Researcher: The target is a DUF4258 domain-containing protein from a Candidatus Woesearchaeota archaeon, possibly just one domain of it. Our binder is an antibody Fv.

Target sequence: MGDIYFEGKQIVIKVHAIKRARQRNIAFPDHVFTVLKTGKVYRFGKQGIKFISRSKRGSIICVGEDLGQVIIIKTIERGN

Starting design: VH: QVQLVQSGAEVKKPGASVKVSCKASGYTFTDFFYHWVRQAPGQGLEWMGWILPSNGKANYTQMFQGRVTMTRDTSISTAYMEVSRLRSDDTAVYYCARPASPKQLGFTMGVWGKGTTVTVSS VL: QSALTQPPSASGSPGQSVTISCTGTSSDVEDLDFVSWYQQHPGKAPKLMIYEVSKRPSGVPDRFSGSKSGNTASLTVSGLQAEDEADYYCSSLSSSGDNVFGGGTKLTVL

Predicted structure:
């Protein structure tokens, strides 16, 4: 669903990121929303933000930017 | 009724300051980002910045850094925008705006005040 | 000096369709997925007509439509009516998260 928030800001997932998640066999919306709701949060660079969920089979990473009034997820990846 | 009611027209001299108010009614004031947009006579729209009333955080474009302060008073559901060190080219209509609903993204401007004319003349 | 370029004017006859373009210039406009369109009649506040490229707010007639291709967004007004004569502005987010307006297009109904 479209109503996910972090620090009072809406999180928006780009269509490209959704397509990438599907190509990588990451369940959307359920698994991606779980990562965004419960994953570890890392900030980097000027405005970069990552949400990471780790398991024995690797990690799922949602990468984006915190633009002040919205967080935009640009990439959804599997990691090791 | 959902409304943004702005303060009345202002006439100022160069070097002075102006503070425009934007009073929300008909909904929970703190649920939205509020934007300030100005329009000089015969010109296009110019975005100045936003404020989030729930925590008072604001962000301004580089052009207005150091001259603009955006504040709010949640007890009276009112956002404020103040421009200091006014110049004649600050003459404009100043609008406040917010998203039309909580489901719209915080940067969309679906509800607008009617504008406040600020005239800066020597 | 806007990162969003619009033609300064457009025109059409009643009942026709008109399309207004909004072109992002390089890296300053990060993402046209969030383009909005605003209508402004003289002396009035802007009115949101389209958001997120193609979504219409409640109360906006479906003869207003939006689309994008590459780094150009478009507003199409079909079934043109006299009251559609107005200024139209696109807006989007910059790469730093600022809102950016295009320079505006004056639509004349002939």
């Amino acid at each position: 669903m479209g109503d996910i928030y972090f620090e009072g800001k809406q999180i928006v997932i780009k269509v490209h990121a959704i397509k990438r998640a599907r190509q990588r066999n990451i369940a959307f919306p359920d698994h991606v929303f779980t990562v965004l709701k419960t994953g570890k949060v890392y900030r980097f660079g000027k405005q970069g933000i990552k949400f990471i969920s780790r398991s024995k089979r690797g990690s799922i990473i949602c990468v984006g930017e915190d633009l002040g009034q919205v967080i935009i997820i640009k990439t959804i990846e599997r990691g090791n | 009724q959902v409304q943004l009611v702005q303060s009345g027209a202002e006439v100022k001299k160069p070097g002075a300051s102006v503070k425009v108010s934007c009073k929300a009614s008909g909904y929970t004031f703190t649920d939205f980002f509020y934007h300030w947009v100005r329009q000089a006579p015969g010109q296009g729209l110019e975005w100045m910045g936003w404020i989030l009333p729930s925590n008072g955080k604001a962000n301004y474009t580089q052009m207005f850094q150091g001259r603009v302060t955006m504040t709010r008073d949640t007890s009276i559901s009112t956002a404020y925008m103040e421009v200091s060190r006014l110049r004649s080219d600050d003459t404009a209509v100043y609008y406040c705006a917010r998203p039309a609903s909580p489901k719209q993204l915080g940067f969309t401007m679906g509800v607008w005040g009617k504008g406040t004319t600020v005239t800066v003349s020597s | 000096q806007s990162a969003l370029t619009q033609p300064p004017s457009a025109s059409g006859s009643p009942g026709q369709s008109v399309t207004i373009s909004c072109t992002g210039t390089s890296s300053d406009v990060e993402d046209l997925d969030f383009v909005s369109w605003y209508q402004q009649h003289p002396g009035k506040a802007p009115k949101l007509m389209i958001y997120e490229v193609s979504k219409r707010p409640s109360g906006v007639p479906d003869r207003f439509s939006g689309s994008k291709s590459g780094n150009t967004a478009s507003l199409t007004v079909s079934g043109l009516q006299a009251e559609d004569e107005a200024d139209y502005y696109c807006s989007s987010l910059s790469s730093s998260g600022d809102n950016v307006f295009g320079g505006g297009t004056k639509l004349t109904v002939l």

Where is the site?

Modeller: It spans strand residues including Q10, V12 and I72, and loop residues including K14, Q47 and L67 through V70. Target residues have no prefix, H: and L: mark the antibody's heavy and light chains, and numbering runs sequentially along each chain. Every structure and outcome here comes from computation, with nothing measured in a lab. Each step is compared with the parent sequence, the best design so far.

Researcher: The first step is H:H35→R, in CDR-H1, where the histidine only grazes Q69. What happens?

Modeller: Predicted binding is about the same, so the parent sequence stays. Arginine makes a hydrogen bond to Q69, but the cost of fitting a long, charged side chain may offset it.

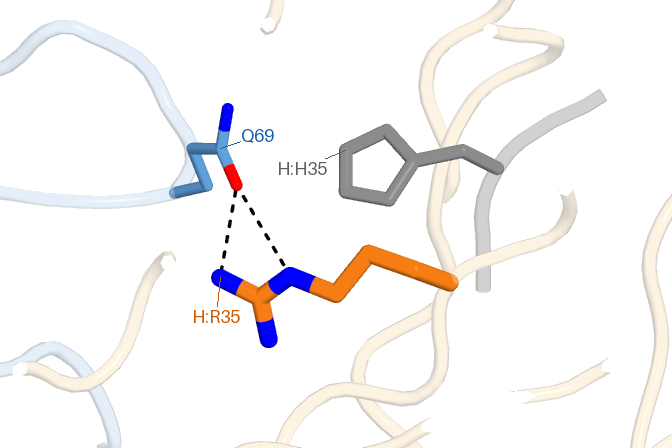
H:H35→R beside Q69, with the old side chain gray, the new one orange and target residues blue. Only one of the repeated predictions is pictured each time, with dashes for its possible hydrogen bonds; the discussion ignores those that don't recur across predictions.

Researcher: Next is H:F107→L + L:D31→E. The CDR-H3 phenylalanine packs against Q69 and V70, and the CDR-L1 aspartate rests against K14 in a salt bridge.

Modeller: Predicted binding is much weaker, and the model cannot place the antibody reliably. Glutamate keeps the charge but lengthens the side chain, while leaving the ring behind for leucine may loosen the fit at V70. Either could be responsible.

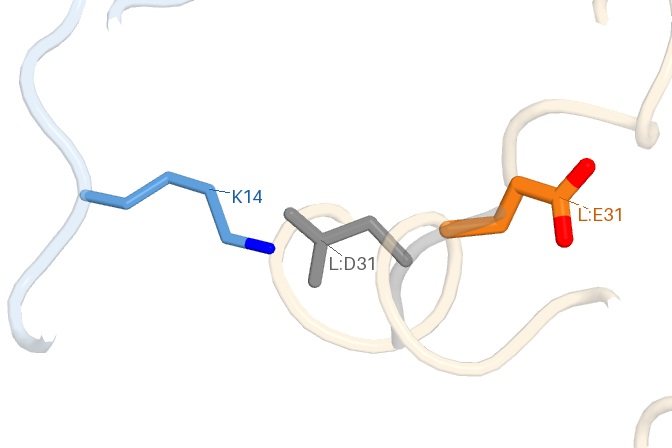
L:D31→E near K14, with the variant laid onto the parent's pose.

Researcher: What about L:D31→P + L:L93→M? The aspartate pairs with K14, and the CDR-L3 leucine brushes L67, Q69, V70 and I72.

Modeller: The pair gives much weaker predicted binding and no dependable pose. Proline could distort CDR-L1, and flexible methionine may support the neighboring loops less well than branched leucine.

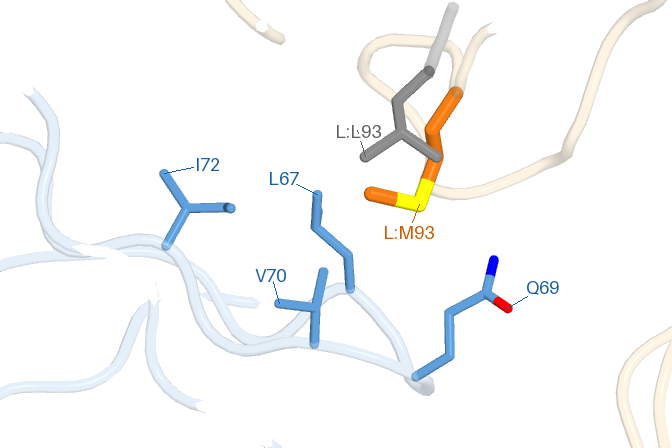
L:L93→M with target residues L67, Q69, V70 and I72.

Researcher: Now L:S95→F + L:S96→G, both in CDR-L3. L:S95 hydrogen-bonds to Q47 through its backbone, and L:S96 lightly touches Q47 and L67.

Modeller: Binding is predicted to be far weaker, with the docking uncertain. A backbone bond depends on loop shape, which a bulky ring or a flexible glycine could plausibly disturb.

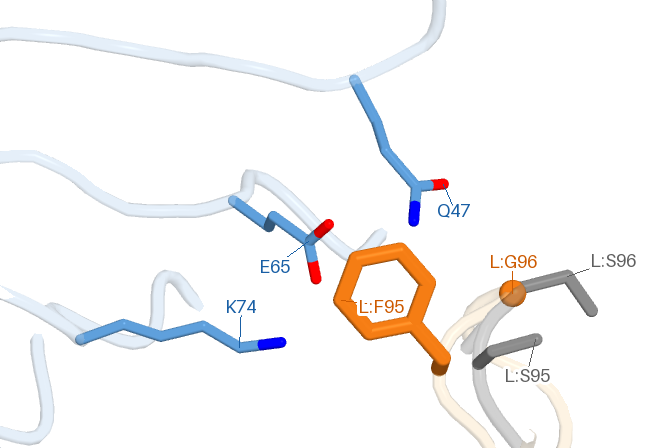
L:S95→F + L:S96→G near Q47, E65 and K74, overlaid on the parent's pose.

Researcher: How does H:W50→L + H:G106→Y fare? The CDR-H2 tryptophan lies against G68 and Q69, and the CDR-H3 glycine makes a backbone hydrogen bond to Q10.

Modeller: Much weaker binding is predicted, and no clear pose emerges. Target G68 has no side chain, so a broad ring can lie close to its backbone, and leucine probably covers less. Tyrosine may also crowd the space by Q10.

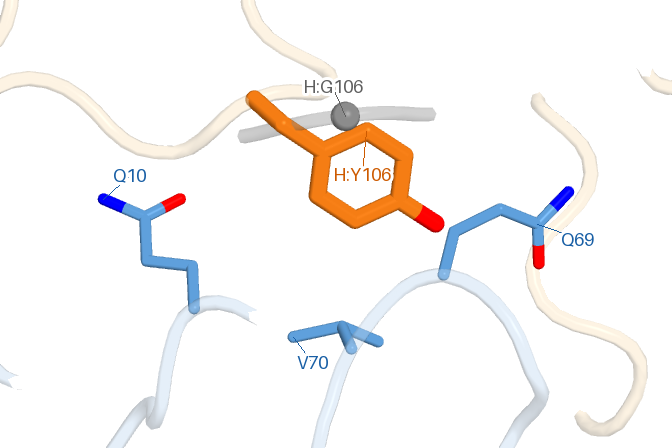
H:G106→Y with Q10, Q69 and V70.

Researcher: Then H:L52→R + H:N55→S, in CDR-H2. Neither original residue has a consistent target contact.

Modeller: Predicted binding is weaker, and the placement is unreliable. The old contacts don't explain that, though arginine may bring unwelcome positive charge toward K9. The starting sequence remains the parent.

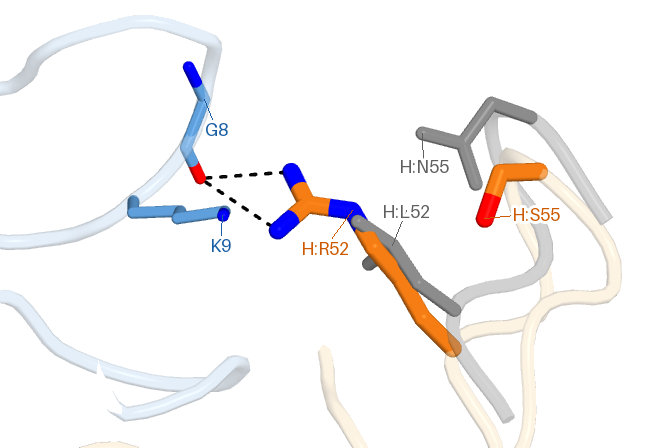
H:L52→R + H:N55→S near G8 and K9.

Researcher: And H:L105→G + L:D31→R? The CDR-H3 leucine sits against V12, and the aspartate has its salt bridge to K14.

Modeller: This step comes out weaker in predicted binding, without a trustworthy pose. Glycine removes the hydrophobic side chain that covers V12, and arginine could repel K14. Their effects can't be separated.

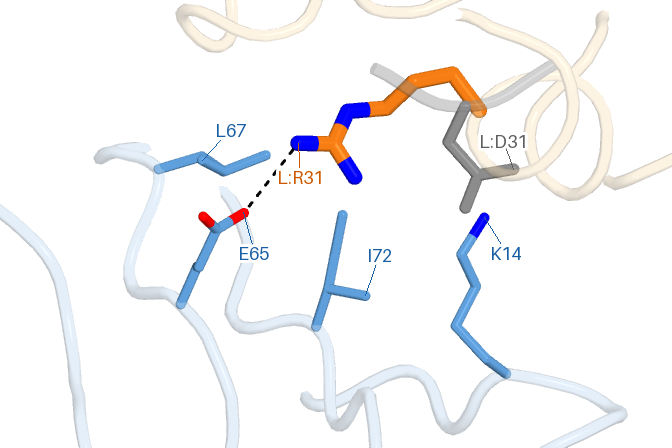
L:D31→R with K14, E65, L67 and I72.

Researcher: What does H:L105→W do alone, replacing that same leucine on V12?

Modeller: It makes predicted binding much weaker, and the model finds no convincing arrangement. Both residues are hydrophobic, so size and shape are the likely problem. Leucine seems to fit a space that a rigid double ring overfills.

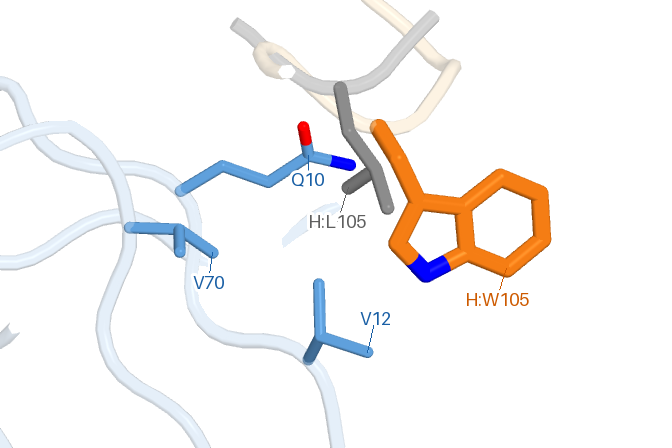
H:L105→W with Q10, V12 and V70.

Researcher: Next, H:G106→N. The glycine's contact is its backbone bond to Q10.

Modeller: Predicted binding is stronger, and this becomes the parent sequence. Asparagine keeps the backbone bond, adds hydrogen bonds to Q10 and the backbone of Q69, and packs against both. Its short amide can donate and accept hydrogen bonds, which probably suits the gap between these two stretches of the target.

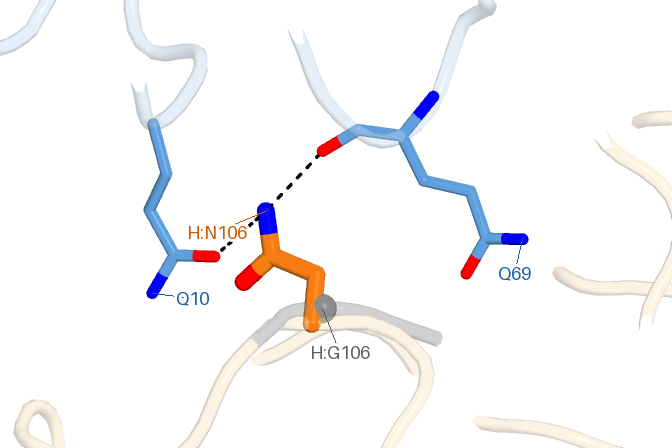
H:G106→N with Q10 and Q69.

Researcher: On that parent, what about H:K103→R + H:F107→Y? Both are in CDR-H3, where the lysine makes no lasting contact and the phenylalanine now packs against V70.

Modeller: The prediction is for much weaker binding, with no reliable pose, so neither is kept. Tyrosine's hydroxyl may be poorly accommodated by the hydrophobic V70, although arginine could also alter the loop.

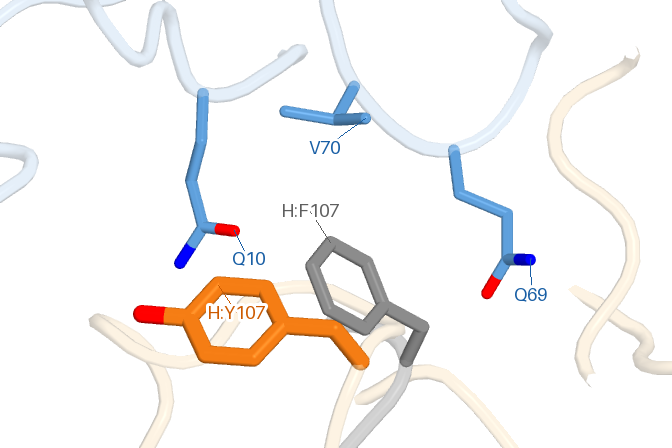
H:F107→Y near Q10, Q69 and V70, overlaid on the parent's pose.

Researcher: Now H:P102→K + L:S96→T. The CDR-H3 proline skims Y5 and Q10, and the serine skims Q47 and L67.

Modeller: Together they give stronger predicted binding, and both join the parent sequence. The new residues touch the same partners just as lightly, while packing against Q10 passes from H:N106 to H:L105. These contacts don't explain the gain, which might come from a small adjustment in either loop.

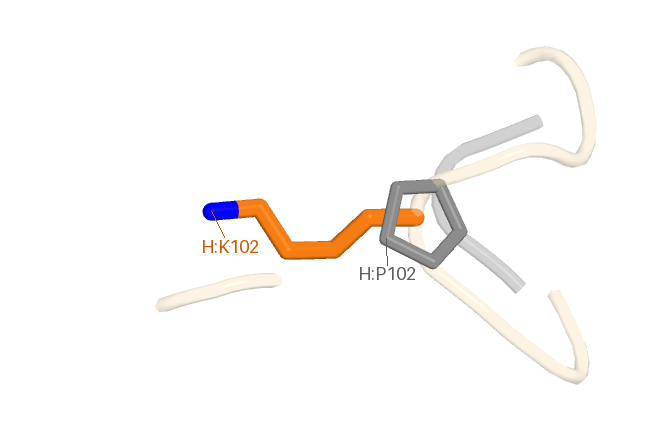
H:P102→K, with no target residue close enough to be drawn.

Researcher: What follows from H:L52→Y + L:D31→N? The leucine has no regular partner on the target, and the aspartate still forms its salt bridge with K14.

Modeller: Binding is predicted to be stronger, so both mutations are carried forward. Tyrosine packs against G8, while H:N106 gains a hydrogen bond to the G8 backbone and packs against Q10 again. L:N31 has no consistent contact, so that salt bridge is dispensable in this setting. A flat ring on exposed glycine is a plausible source of the gain, but neither mutation appears alone.

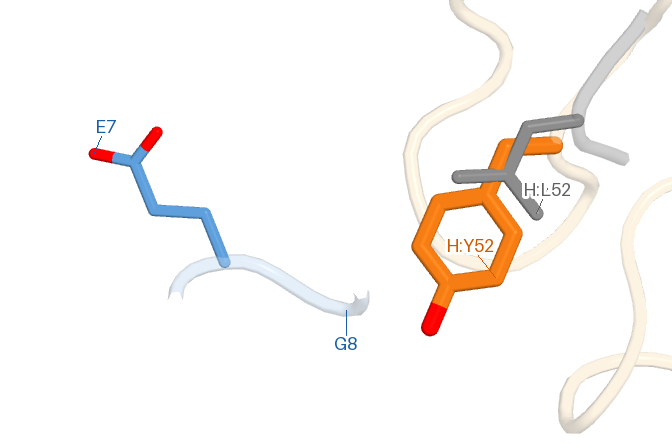
H:L52→Y with E7 and G8.

Researcher: Then H:F33→L, in CDR-H1. The phenylalanine packs against Q69.

Modeller: Predicted binding is much weaker, and the parent sequence stands. Leucine still packs against Q69, but the surroundings shift. H:H35 loses a hydrogen bond that it makes to Q69 in the parent, H:N106 loses its bond to G8, and H:L105 comes off Q10. A new bond from H:Y52 to the G8 backbone and packing of L:F34 against K14 apparently don't compensate. The ring seems to hold its neighbors in position.

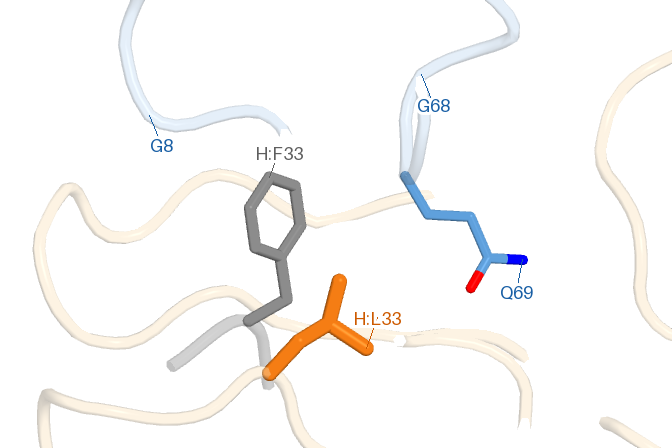
H:F33→L with G8, G68 and Q69.

Researcher: What about H:F33→R + L:F34→L? The first ring meets Q69, and the second, in CDR-L1, covers V12 and I72.

Modeller: The model predicts far weaker binding and cannot settle on a pose. That agrees with a preference for the ring at H:F33, though leucine may also cover the hydrophobic V12 and I72 less fully.

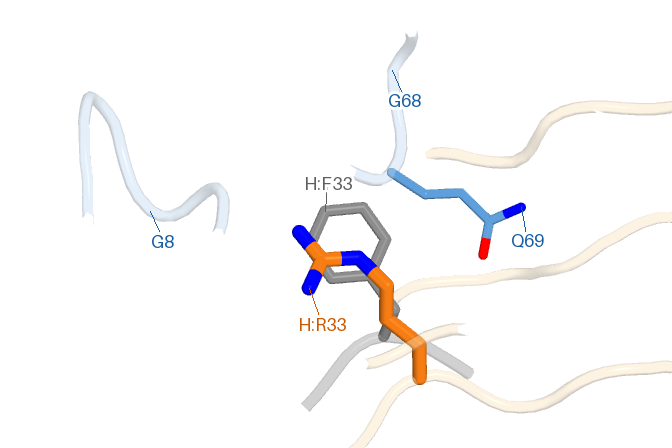
H:F33→R with G8, G68 and Q69.

Researcher: And H:N106→Y + L:L93→F? The asparagine hydrogen-bonds to G8, Q10 and Q69 and packs against the two glutamines. The leucine brushes L67, Q69 and V70.

Modeller: Predicted binding is much weaker, with the placement in doubt, and both are discarded. Tyrosine probably cannot reproduce the compact amide's bonds, and either ring could crowd the loop around Q69.

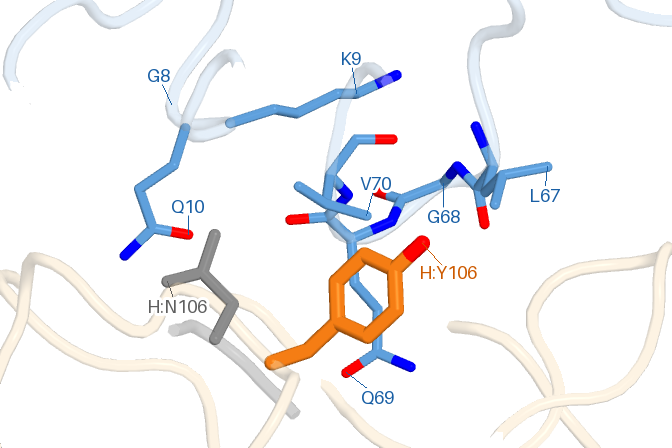
H:N106→Y near G8, K9, Q10 and L67 through V70, overlaid on the parent's pose.

Researcher: Which design is best overall?

Modeller: The one carrying H:L52→Y + H:P102→K + H:G106→N + L:D31→N + L:S96→T. Its predicted binding is much stronger than the starting design's, though the modelled interface is only moderately confident.

Final design: VH: QVQLVQSGAEVKKPGASVKVSCKASGYTFTDFFYHWVRQAPGQGLEWMGWIYPSNGKANYTQMFQGRVTMTRDTSISTAYMEVSRLRSDDTAVYYCARPASKKQLNFTMGVWGKGTTVTVSS VL: QSALTQPPSASGSPGQSVTISCTGTSSDVENLDFVSWYQQHPGKAPKLMIYEVSKRPSGVPDRFSGSKSGNTASLTVSGLQAEDEADYYCSSLSSTGDNVFGGGTKLTVL

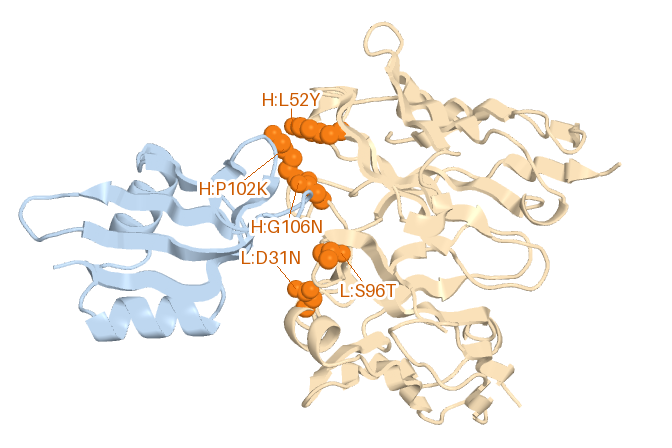
The whole final complex, with the target pale blue, the binder pale orange and side chains that differ from the start as orange spheres.

Researcher: So what does this target want from a binder?

Modeller: The predictions favor surrounding Q69 with rings and hydrogen bonds. H:F33 and H:W50 pack against it, while H:H35, L:N99 and the L:G97 backbone bond to it. A small amide at H:N106 links it to G8 and Q10. Hydrophobic V12, V70 and I72 are covered by leucine at H:L105 and phenylalanines at H:F107 and L:F34, and the H:Y52 ring lies on G8. At the edges, K14 meets L:D33 and the L:E30 backbone, and Q47 meets the L:S95 backbone.

The clearest things to avoid, from single mutations, are shrinking H:F33 to leucine and enlarging H:L105 to tryptophan. Paired mutations also caution, less certainly, against tyrosine at H:N106, replacing the other packing rings, bulk at L:S95, and arginine near K9 or K14.